# Antibody Fv variants against a bacterial antibiotic biosynthesis monooxygenase

## The starting interface

The starting design is an antibody Fv that sits across a helical patch and the adjoining strand of a bacterial antibiotic biosynthesis monooxygenase. Every structure and outcome here is computed, and no binding has been measured.

Target sequence: MAFALIARWVARDGEQEAVLAALGALAEPSRAEPGCLQWEAHRDLDDHRAFVLYERYRDREAYEAHLASAHFERYARGDALDRLERRERQMLEPLGL

Starting design: VH: EVQLVQSGAEVKKPGASVKVSCKASGYTFTKYHLHWVRQAPGQGLEWIGYINPVSGRTTYRRKFQGRVTMTADTSTSTVYMELSSLRSEDTAVYYCARLPSQLFDGIYDSYWGQGTLVTVSS VL: DVQVTQSPSSLSASVGDRVTITCRSSQSLYSLNGKSYLSWYLHKPGKAPQLLIYEASTRASGVPDRFSGSGSGTDFTLTISSLQPEDFATYYCQQNYRRVWTFGQGTKVEIK

Modelled complex:
């Protein structure tokens, strides 16, 4: 069934604006994916190099489709991910409350 | 099945350069970094650096910065490592490898090339 | 760069012995998701290295359960609960927490 994740992307020093730009390029195509139910990016108020994404997908297959997408390849694997010093993800079960 | 096949052994003189290739197959080449690791005789494993085959971006260990160049050719799924200004202490077996990473997704295993012996002698 | 240092440099043991190898990192490898980014490798002469443990304590696929990893932050241990003849090898810890990766100096395990 549906699952969610919190992702924390911590940019290398001096790369945070380029990471922000890449997140901006990812936003619309990610939300347009049939299996993407929610995709939101935030900047950490205490660490401007850190970004927190909340993502929700119809199922695991939908999340794998996101990772395989052309926009993820271009803007994440081909750009932002190598600007990060850390990428942390926590997989979550939506409780439906 | 994942395979990394490296070019053959090389013998070089001090001051020369060597370029080792690593051809990948059995997986989506652009989803993973490829790393280079060496082992000199009687020494431990030493990480050299990696390349992102999508962007061509590299990260090198500081001691190799300025002497090593890694490139990727996505049309042939091949990574190259060139080491210049060779010295006798660069004599080693050089491995390419796909290694676990926190940055890219789904990387919980390692695959290694067969190794390439580079001998630097006068 | 983050340094990782192993102890001991070498050891001799008999088949069936419990073996422990330690690895200390100069900086914490702990992440907010509760994982520590330390791996253990086995390397035999003439063969490519083999991943045993990733994220400090998770066995790689196909690795026998006699191999276990423990620790977090800066102090890590590889344990072989009952040494087998095929476990003669050099073992390496390796951090992949930062972009620049480092291996420990290695621990050679010799079978008596």
């Amino acid at each position: 069934m549906a699952f969610a994740l919190i992702a924390r992307w911590v940019a290398r020093d001096g790369e945070q604006e380029a990471v922000l730009a890449a997140l901006g390029a990812l936003a619309e195509p990610s939300r347009a994916e049939p299996g993407c139910l929610q995709w939101e990016a935030h900047r950490d108020l205490d660490d401007h190099r850190a970004f927190v994404l909340y993502e929700r997908y119809r199922d695991r297959e939908a999340y794998e489709a996101h990772l395989a997408s052309a926009h993820f390849e271009r803007y994440a694997r081909g750009d932002a991910l190598d600007r990060l010093e850390r990428r942390e993800r926590q997989m979550l079960e939506p409780l439906g409350l | 099945e994942v395979q990394l096949v490296q070019s053959g052994a090389e013998v070089k003189k001090p001051g020369a350069s060597v370029k080792v290739s690593c051809k990948a197959s059995g997986y989506t080449f652009t989803k993973y970094h490829l790393h280079w690791v060496r082992q000199a005789p009687g020494q431990g494993l030493e990480w050299i650096g990696y390349i992102n085959p999508v962007s061509g971006r590299t990260t090198y260990r500081r001691k190799f910065q300025g002497r090593v160049t890694m490139t990727a050719d996505t049309s042939t799924s091949t990574v190259y490592m060139e080491l210049s200004s060779l010295r006798s202490e660069d004599t080693a077996v050089y491995y390419c490898a796909r290694l676990p990473s926190q940055l890219f997704d789904g990387i919980y295993d390692s695959y290694w090339g067969q190794g390439t012996l580079v001998t630097v002698s006068s | 760069d983050v340094q990782v240092t192993q102890s001991p440099s070498s050891l001799s043991a008999s088949v069936g012995d419990r073996v422990t190898i330690t690895c200390r990192s100069s900086q914490s490898l702990y992440s907010l998701n509760g994982k520590s980014y330390l791996s253990w490798y086995l390397h035999k002469p003439g063969k490519a290295p083999q991943l045993l443990i990733y994220e400090a304590s998770t066995r790689a696929s196909g690795v026998p359960d006699r191999f276990s990893g423990s620790g977090s932050g800066t102090d890590f241990t590889l344990t072989i609960s009952s040494l087998q003849p095929e476990d003669f090898a050099t073992y390496y810890c390796q951090q992949n927490y930062r972009r620049v990766w480092t291996f420990g100096q290695g621990t050679k395990v010799e079978i008596k």

Binder residues carry H: for the heavy chain or L: for the light chain, and target residues have no prefix. Numbering runs sequentially along each chain and follows no antibody scheme.

CDR-H1 and CDR-H2 face the helical patch, where H:His33 and H:Asn52 hydrogen bond to Asp82 and H:Arg57 pairs with nearby Asp79. CDR-H3 follows the strand from Glu85 to Arg89, with H:Asp105 forming salt bridges to Arg87 and Arg89. The light chain meets the same strand and also reaches Arg8 and Arg12. Each mutant is made from the current lead and compared with it, beginning with this design.

## The helical patch and the adjoining strand

H:S55G + H:R57K + H:Q102S is predicted to bind more weakly than the start. H:Lys57 keeps the salt bridge to Asp79 but lacks the arginine's hydrogen bond to that residue's backbone. The short H:Ser102 gives up the glutamine's bond to the Glu85 backbone and its packing against Arg86, while H:Gly55 loses a light touch on Gly78 and Asp82. Any of these losses could contribute, and the start remains the lead.

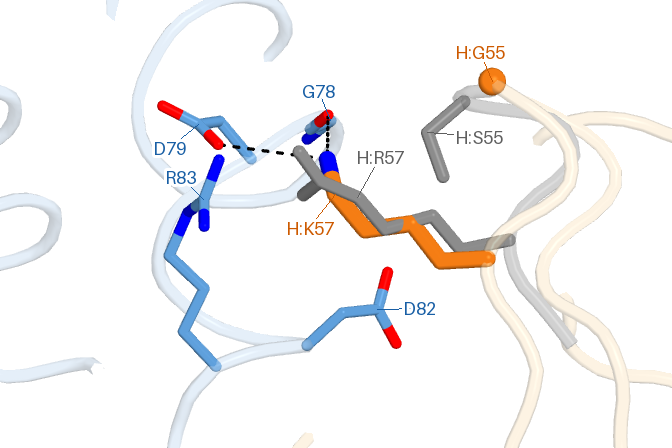
H:R57K and H:S55G beside Gly78, Asp79, Asp82 and Arg83, with old side chains in gray, new ones in orange and target residues in blue. Throughout, dashed lines are the polar contacts of just the one model drawn; only those that persist from model to model count as bonds in the text.

For H:N52P + H:D105S + L:Y97W, the predicted effect is strongly negative. The mutant cannot be placed reliably on the target, so its contacts are unknown. Proline has no amide to replace the bonds from H:Asn52 to Asp82 and the Arg77 backbone, and serine has no charge to offer Arg87 and Arg89. The tryptophan enlarges a ring that rests on Arg86 in the lead. None of the three is kept.

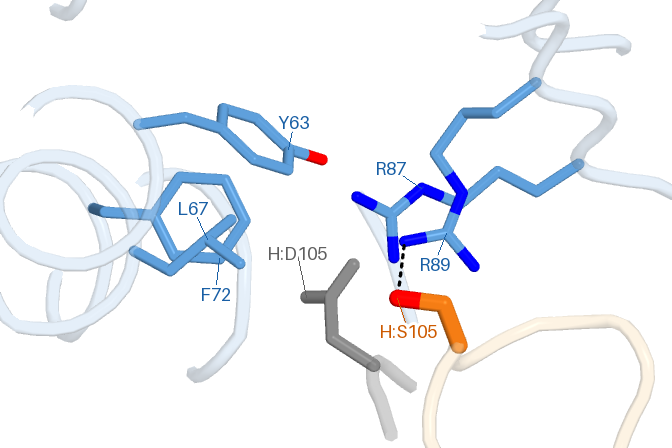
H:D105S shown with Tyr63, Leu67, Phe72, Arg87 and Arg89.

H:V54Y is predicted to bind more tightly and becomes the current lead. Valine at this CDR-H2 position touches only Gly78, whereas tyrosine also lies against Glu73 and Arg74. A glycine leaves an open spot on a helix, and a broad ring probably covers it and its rim more fully. Light-chain contacts shift too: L:Tyr97 replaces L:Ser31 in bonding to Glu88, and L:Arg98 loses its salt bridge to Glu85.

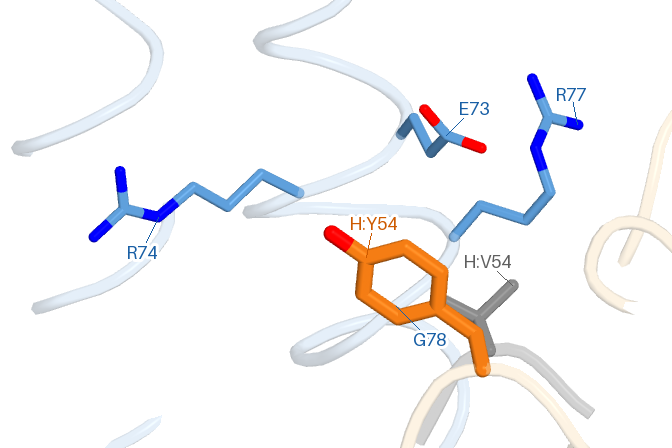
H:V54Y next to Glu73, Arg74, Arg77 and Gly78.

The combination H:Y50R + H:D105A + L:S31V is inferior by the score and is dropped. H:Tyr50 hydrogen bonds to Arg12 in the lead, but arginine there finds no steady partner. H:Ala105 still touches Leu67 but cannot form salt bridges with Arg87 and Arg89. In CDR-L1, L:Val31 sits more closely against Glu88 than the serine does, which apparently fails to offset the lost polar contacts.

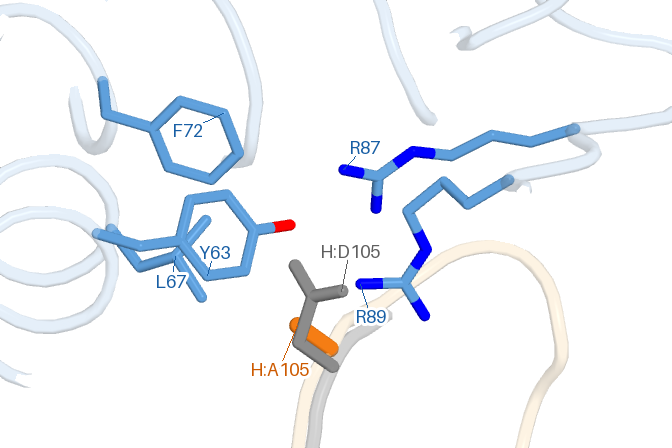
H:D105A among Tyr63, Leu67, Phe72, Arg87 and Arg89.

H:F104Q + L:R98S + L:R99I is computed to be favorable, and all three substitutions join the lead. In CDR-L3, L:Arg98 lies near Arg86 and L:Arg99 near Arg12, setting positive charge against positive charge. L:Ser98 makes no lasting contact, while L:Ile99 keeps the packing against Arg12 and Glu85 without the charge. In CDR-H3, H:Gln104 gives up the phenylalanine's contacts with Arg77 and Leu81 and only grazes Arg87 and Arg89, as H:Lys31 comes to rest on Arg77. Relief of repulsion is a plausible reason for the gain, though no mutant separates the three changes.

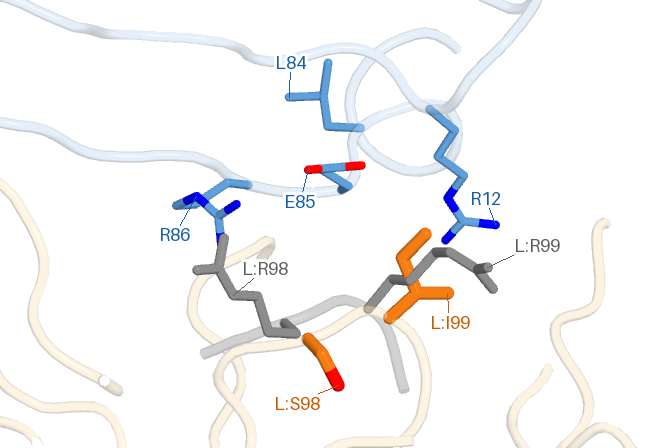
L:R98S and L:R99I near Arg12, Leu84, Glu85 and Arg86.

## Around Asp82, Arg87 and Arg89

The predicted effect of H:H33Q is neutral, so the lead keeps its histidine. Glutamine in this CDR-H1 position makes the same hydrogen bond to Asp82, suggesting that either polar side chain can serve. Elsewhere, contacts with Arg86 are gained, while H:Arg57 stops packing against Asp82 and H:Gln102 releases the Arg87 backbone.

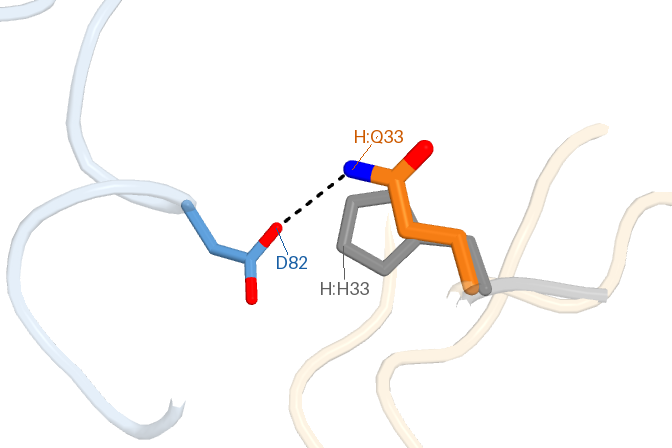
H:H33Q and the target's Asp82.

H:D105E gives a poorer predicted binder. Glutamate preserves the charge, the Leu67 contact and the salt bridge to Arg89, but the bridge to Arg87 disappears, along with the bond from H:Gln102 to that residue's backbone. The extra methylene probably carries the carboxylate past the spot where it can engage both arginines.

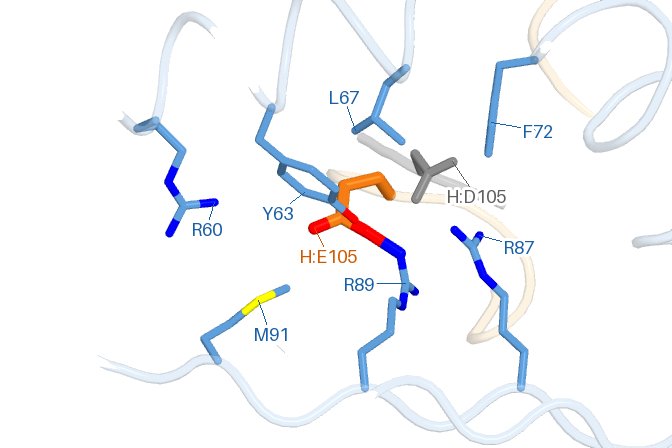
H:D105E with surrounding target residues, including Leu67, Arg87, Arg89 and Met91.

H:P53T is computed to be unfavorable. Neither residue has a steady contact with the target, so direct interactions do not explain the result. H:His33 loses its bond to Asp82, H:Tyr50 its bond to Arg12 and H:Lys31 its contact with Arg77, although new contacts appear at Gly78, Glu85 and Glu88. Proline may help hold CDR-H2 in a shape that positions its neighbors.

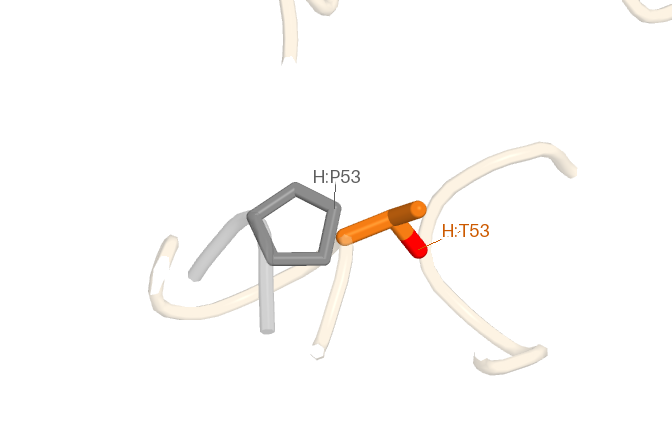
H:P53T, with no target residue close enough to be drawn.

H:N52R + H:T59E + L:N33Y is predicted to bind much more weakly, despite several new contacts. H:Arg52 forms a salt bridge with Asp82, H:Glu59 turns a hydrogen bond to Arg12 into a salt bridge, and L:Tyr33 trades a bond to the Arg89 backbone for broad packing over the strands. However, H:Arg52 loses the Arg77 backbone bond and approaches the like-charged Arg12, while H:His33 and H:Tyr50 both let go of Asp82. The long arginine may disrupt the polar network there, but its share of the loss is not isolated.

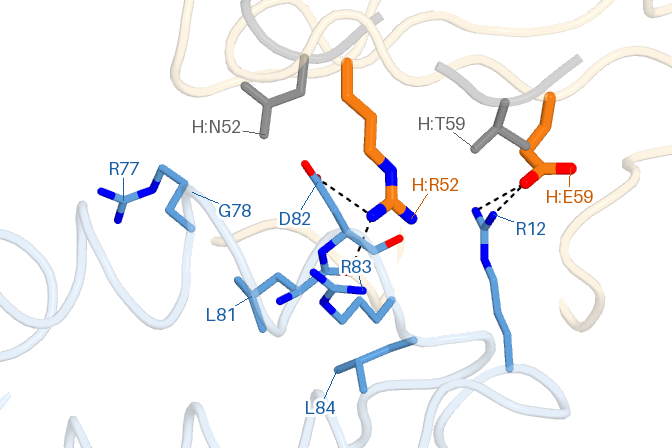
H:N52R and H:T59E with target residues including Arg12, Arg77, Leu81 and Asp82.

H:N52D + H:S55D + H:D105A is far inferior by the score. The prediction yields no dependable binding arrangement, so any explanation rests on the lead's geometry. There, positions H:52 and H:55 both lie near Asp82, where added carboxylates would be expected to meet repulsion. The alanine meanwhile removes the carboxylate that complements Arg87 and Arg89.

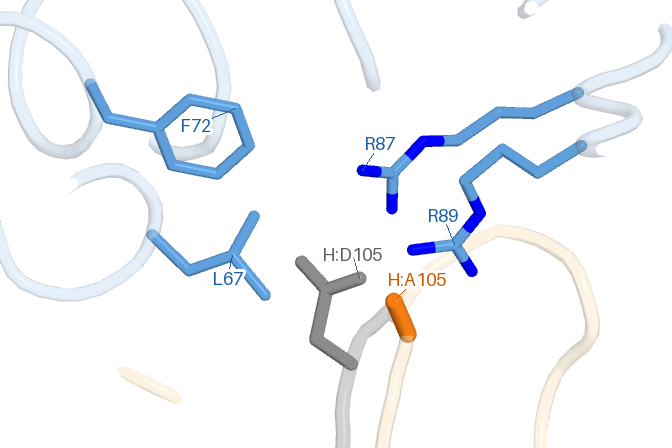
H:D105A near Leu67, Phe72, Arg87 and Arg89, with the mutant laid onto the current lead's pose.

With H:Y54N, the predicted effect is negative. Asparagine still touches Gly78 and hydrogen bonds to Glu73, where the tyrosine packs, but H:Tyr50 and H:Arg57 lose contacts with Asp82. Both valine and asparagine rank below tyrosine here, which suggests that covering the helix matters more than adding a hydrogen bond.

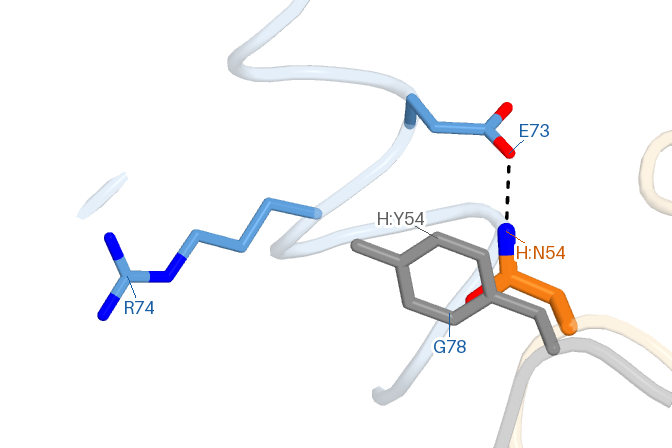
H:Y54N beside Glu73, Arg74 and Gly78.

H:D105M makes a much poorer predicted binder. Methionine lies against Arg87 and Arg89 but cannot balance their charge, and the Leu67 contact is lost too. The earlier mutant in which H:Ala105 still touches Leu67 suffers less, albeit on a different lead and with other substitutions. Methionine's bulk may therefore add to the cost of losing the salt bridges.

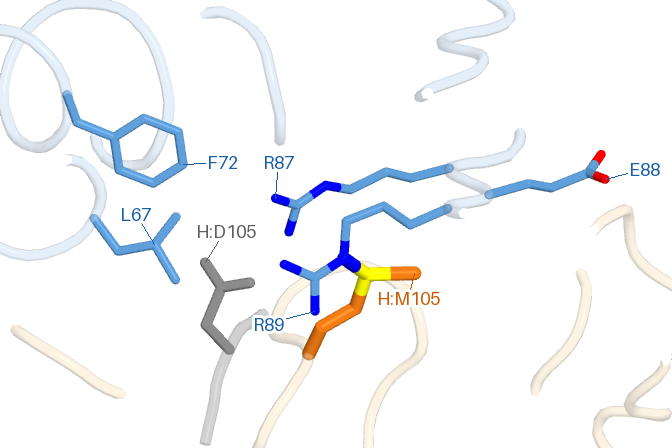
H:D105M with Leu67, Phe72, Arg87, Glu88 and Arg89.

## CDR-L3 and CDR-H2

L:Y97W is about level with the current lead by the score and is not adopted. Tryptophan rests on Arg86 as tyrosine does but makes no hydrogen bond to it, while the L:Leu32 backbone gains one to Glu88. Either aromatic ring seems adequate. This also suggests that the large loss with H:N52P + H:D105S + L:Y97W owes more to its heavy-chain substitutions.

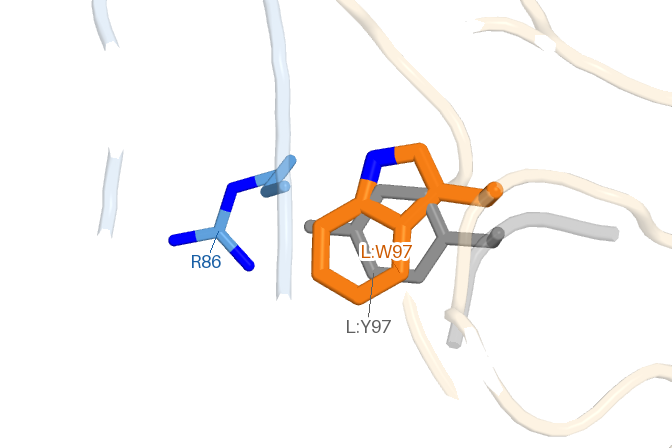
L:Y97W next to Arg86.

H:N52Q leaves predicted binding essentially unchanged, and the asparagine stays. Glutamine retains the hydrogen bond to the Arg77 backbone and the packing against Asp82, but no longer hydrogen bonds to Asp82. That bond appears dispensable, perhaps because H:His33 and H:Tyr50 still engage the same residue.

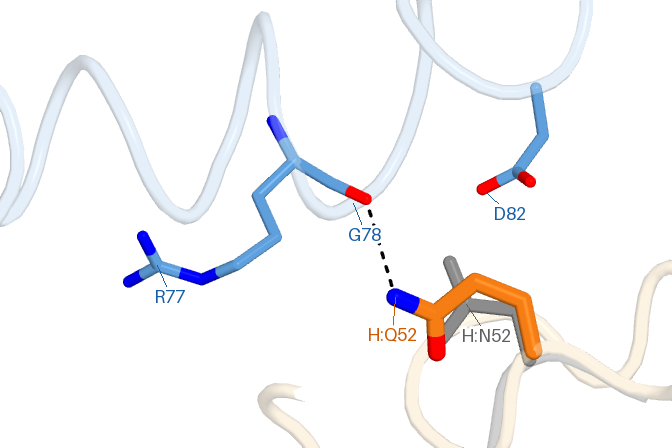
H:N52Q beside Arg77, Gly78 and Asp82.

At the same position, H:N52H is predicted to bind more weakly. Histidine keeps the hydrogen bond to Asp82 but only leans on Arg77, without bonding to its backbone, and H:Tyr50 loses its own bond to Asp82. Together with the glutamine and arginine mutants, this suggests that the position should reach the Arg77 backbone without unsettling its neighbors.

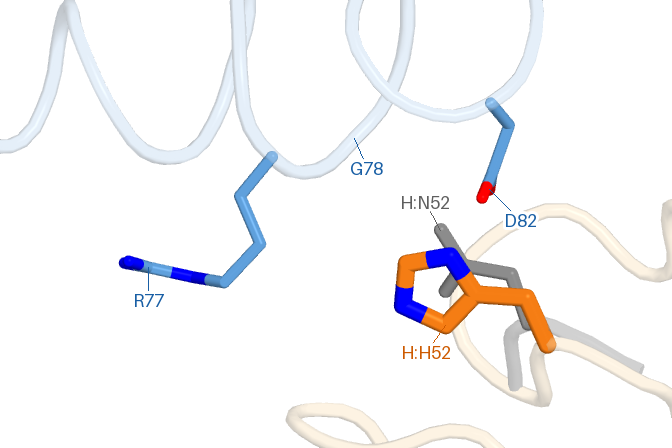
H:N52H beside Arg77, Gly78 and Asp82.

L:V100P is superior by the score and becomes the lead. Neither valine nor proline makes steady contact with the target, so the effect seems indirect. Proline may restrict CDR-L3 to a suitable shape or adjust how the two chains sit together. Across the interface, H:Tyr50 gains packing against Asp82, and H:Ser55 and H:Arg57 engage Gly78. H:Arg57 also no longer sits near the like-charged Arg12, although H:Lys31 leaves Arg77 and H:Tyr50 loses its bond to Arg12.

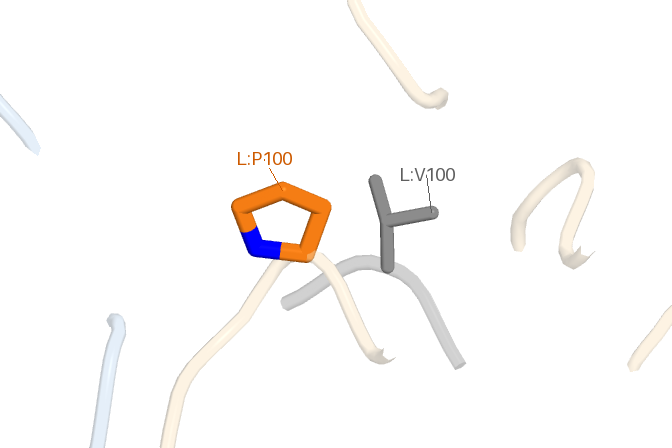
L:V100P, with no target residue within drawing range.

## The whole interface

The best design overall carries H:V54Y + H:F104Q + L:R98S + L:R99I + L:V100P. It is a far better predicted binder than the start, and its interface is modelled with confidence.

Final design: VH: EVQLVQSGAEVKKPGASVKVSCKASGYTFTKYHLHWVRQAPGQGLEWIGYINPYSGRTTYRRKFQGRVTMTADTSTSTVYMELSSLRSEDTAVYYCARLPSQLQDGIYDSYWGQGTLVTVSS VL: DVQVTQSPSSLSASVGDRVTITCRSSQSLYSLNGKSYLSWYLHKPGKAPQLLIYEASTRASGVPDRFSGSGSGTDFTLTISSLQPEDFATYYCQQNYSIPWTFGQGTKVEIK

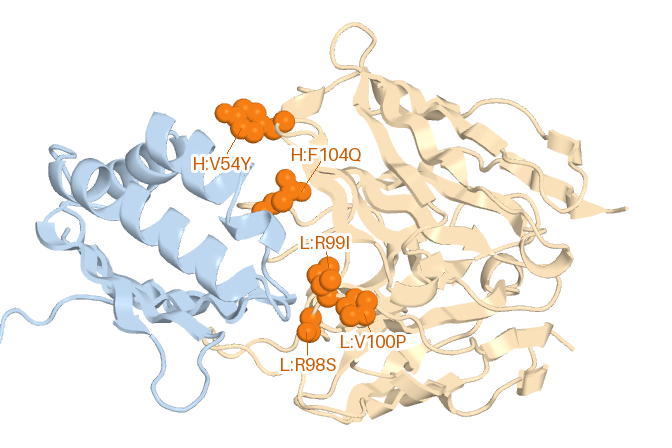
The final complex, with the target in pale blue, the binder in pale orange and side chains that differ from the start as orange spheres.

On the basic patch, the predictions favor a short acidic side chain at H:105. Aspartate there touches Leu67 and, in the final design, forms salt bridges with Arg77, Arg87 and Arg89. On the helical patch, they favor a broad aromatic ring at H:54 over Glu73 and Gly78, and a neutral amide at H:52 that reaches the Arg77 backbone. Around Asp82, the preferred arrangement has hydrogen bonds from H:Tyr50 and from histidine or glutamine at H:33, with H:Arg57 paired to neighboring Asp79.

Along the strand, the favored design bonds to Arg87 through H:Gln102 and H:Leu103, meets Glu88 with CDR-L1, and lays an aromatic ring at L:97 against Arg86. Uncharged residues at L:98 and L:99 are favored as a set with H:Gln104. Prolines at H:53 and L:100 are preferred even without steady target contacts.

The predictions argue against lengthening or neutralizing H:Asp105, shrinking H:Tyr54 or putting histidine at H:52. Less directly, they argue against adding charge beside Asp82 or placing light-chain arginines near Arg12 and Arg86. Extra contacts are not expected to help when they come at the expense of the polar network around Asp82.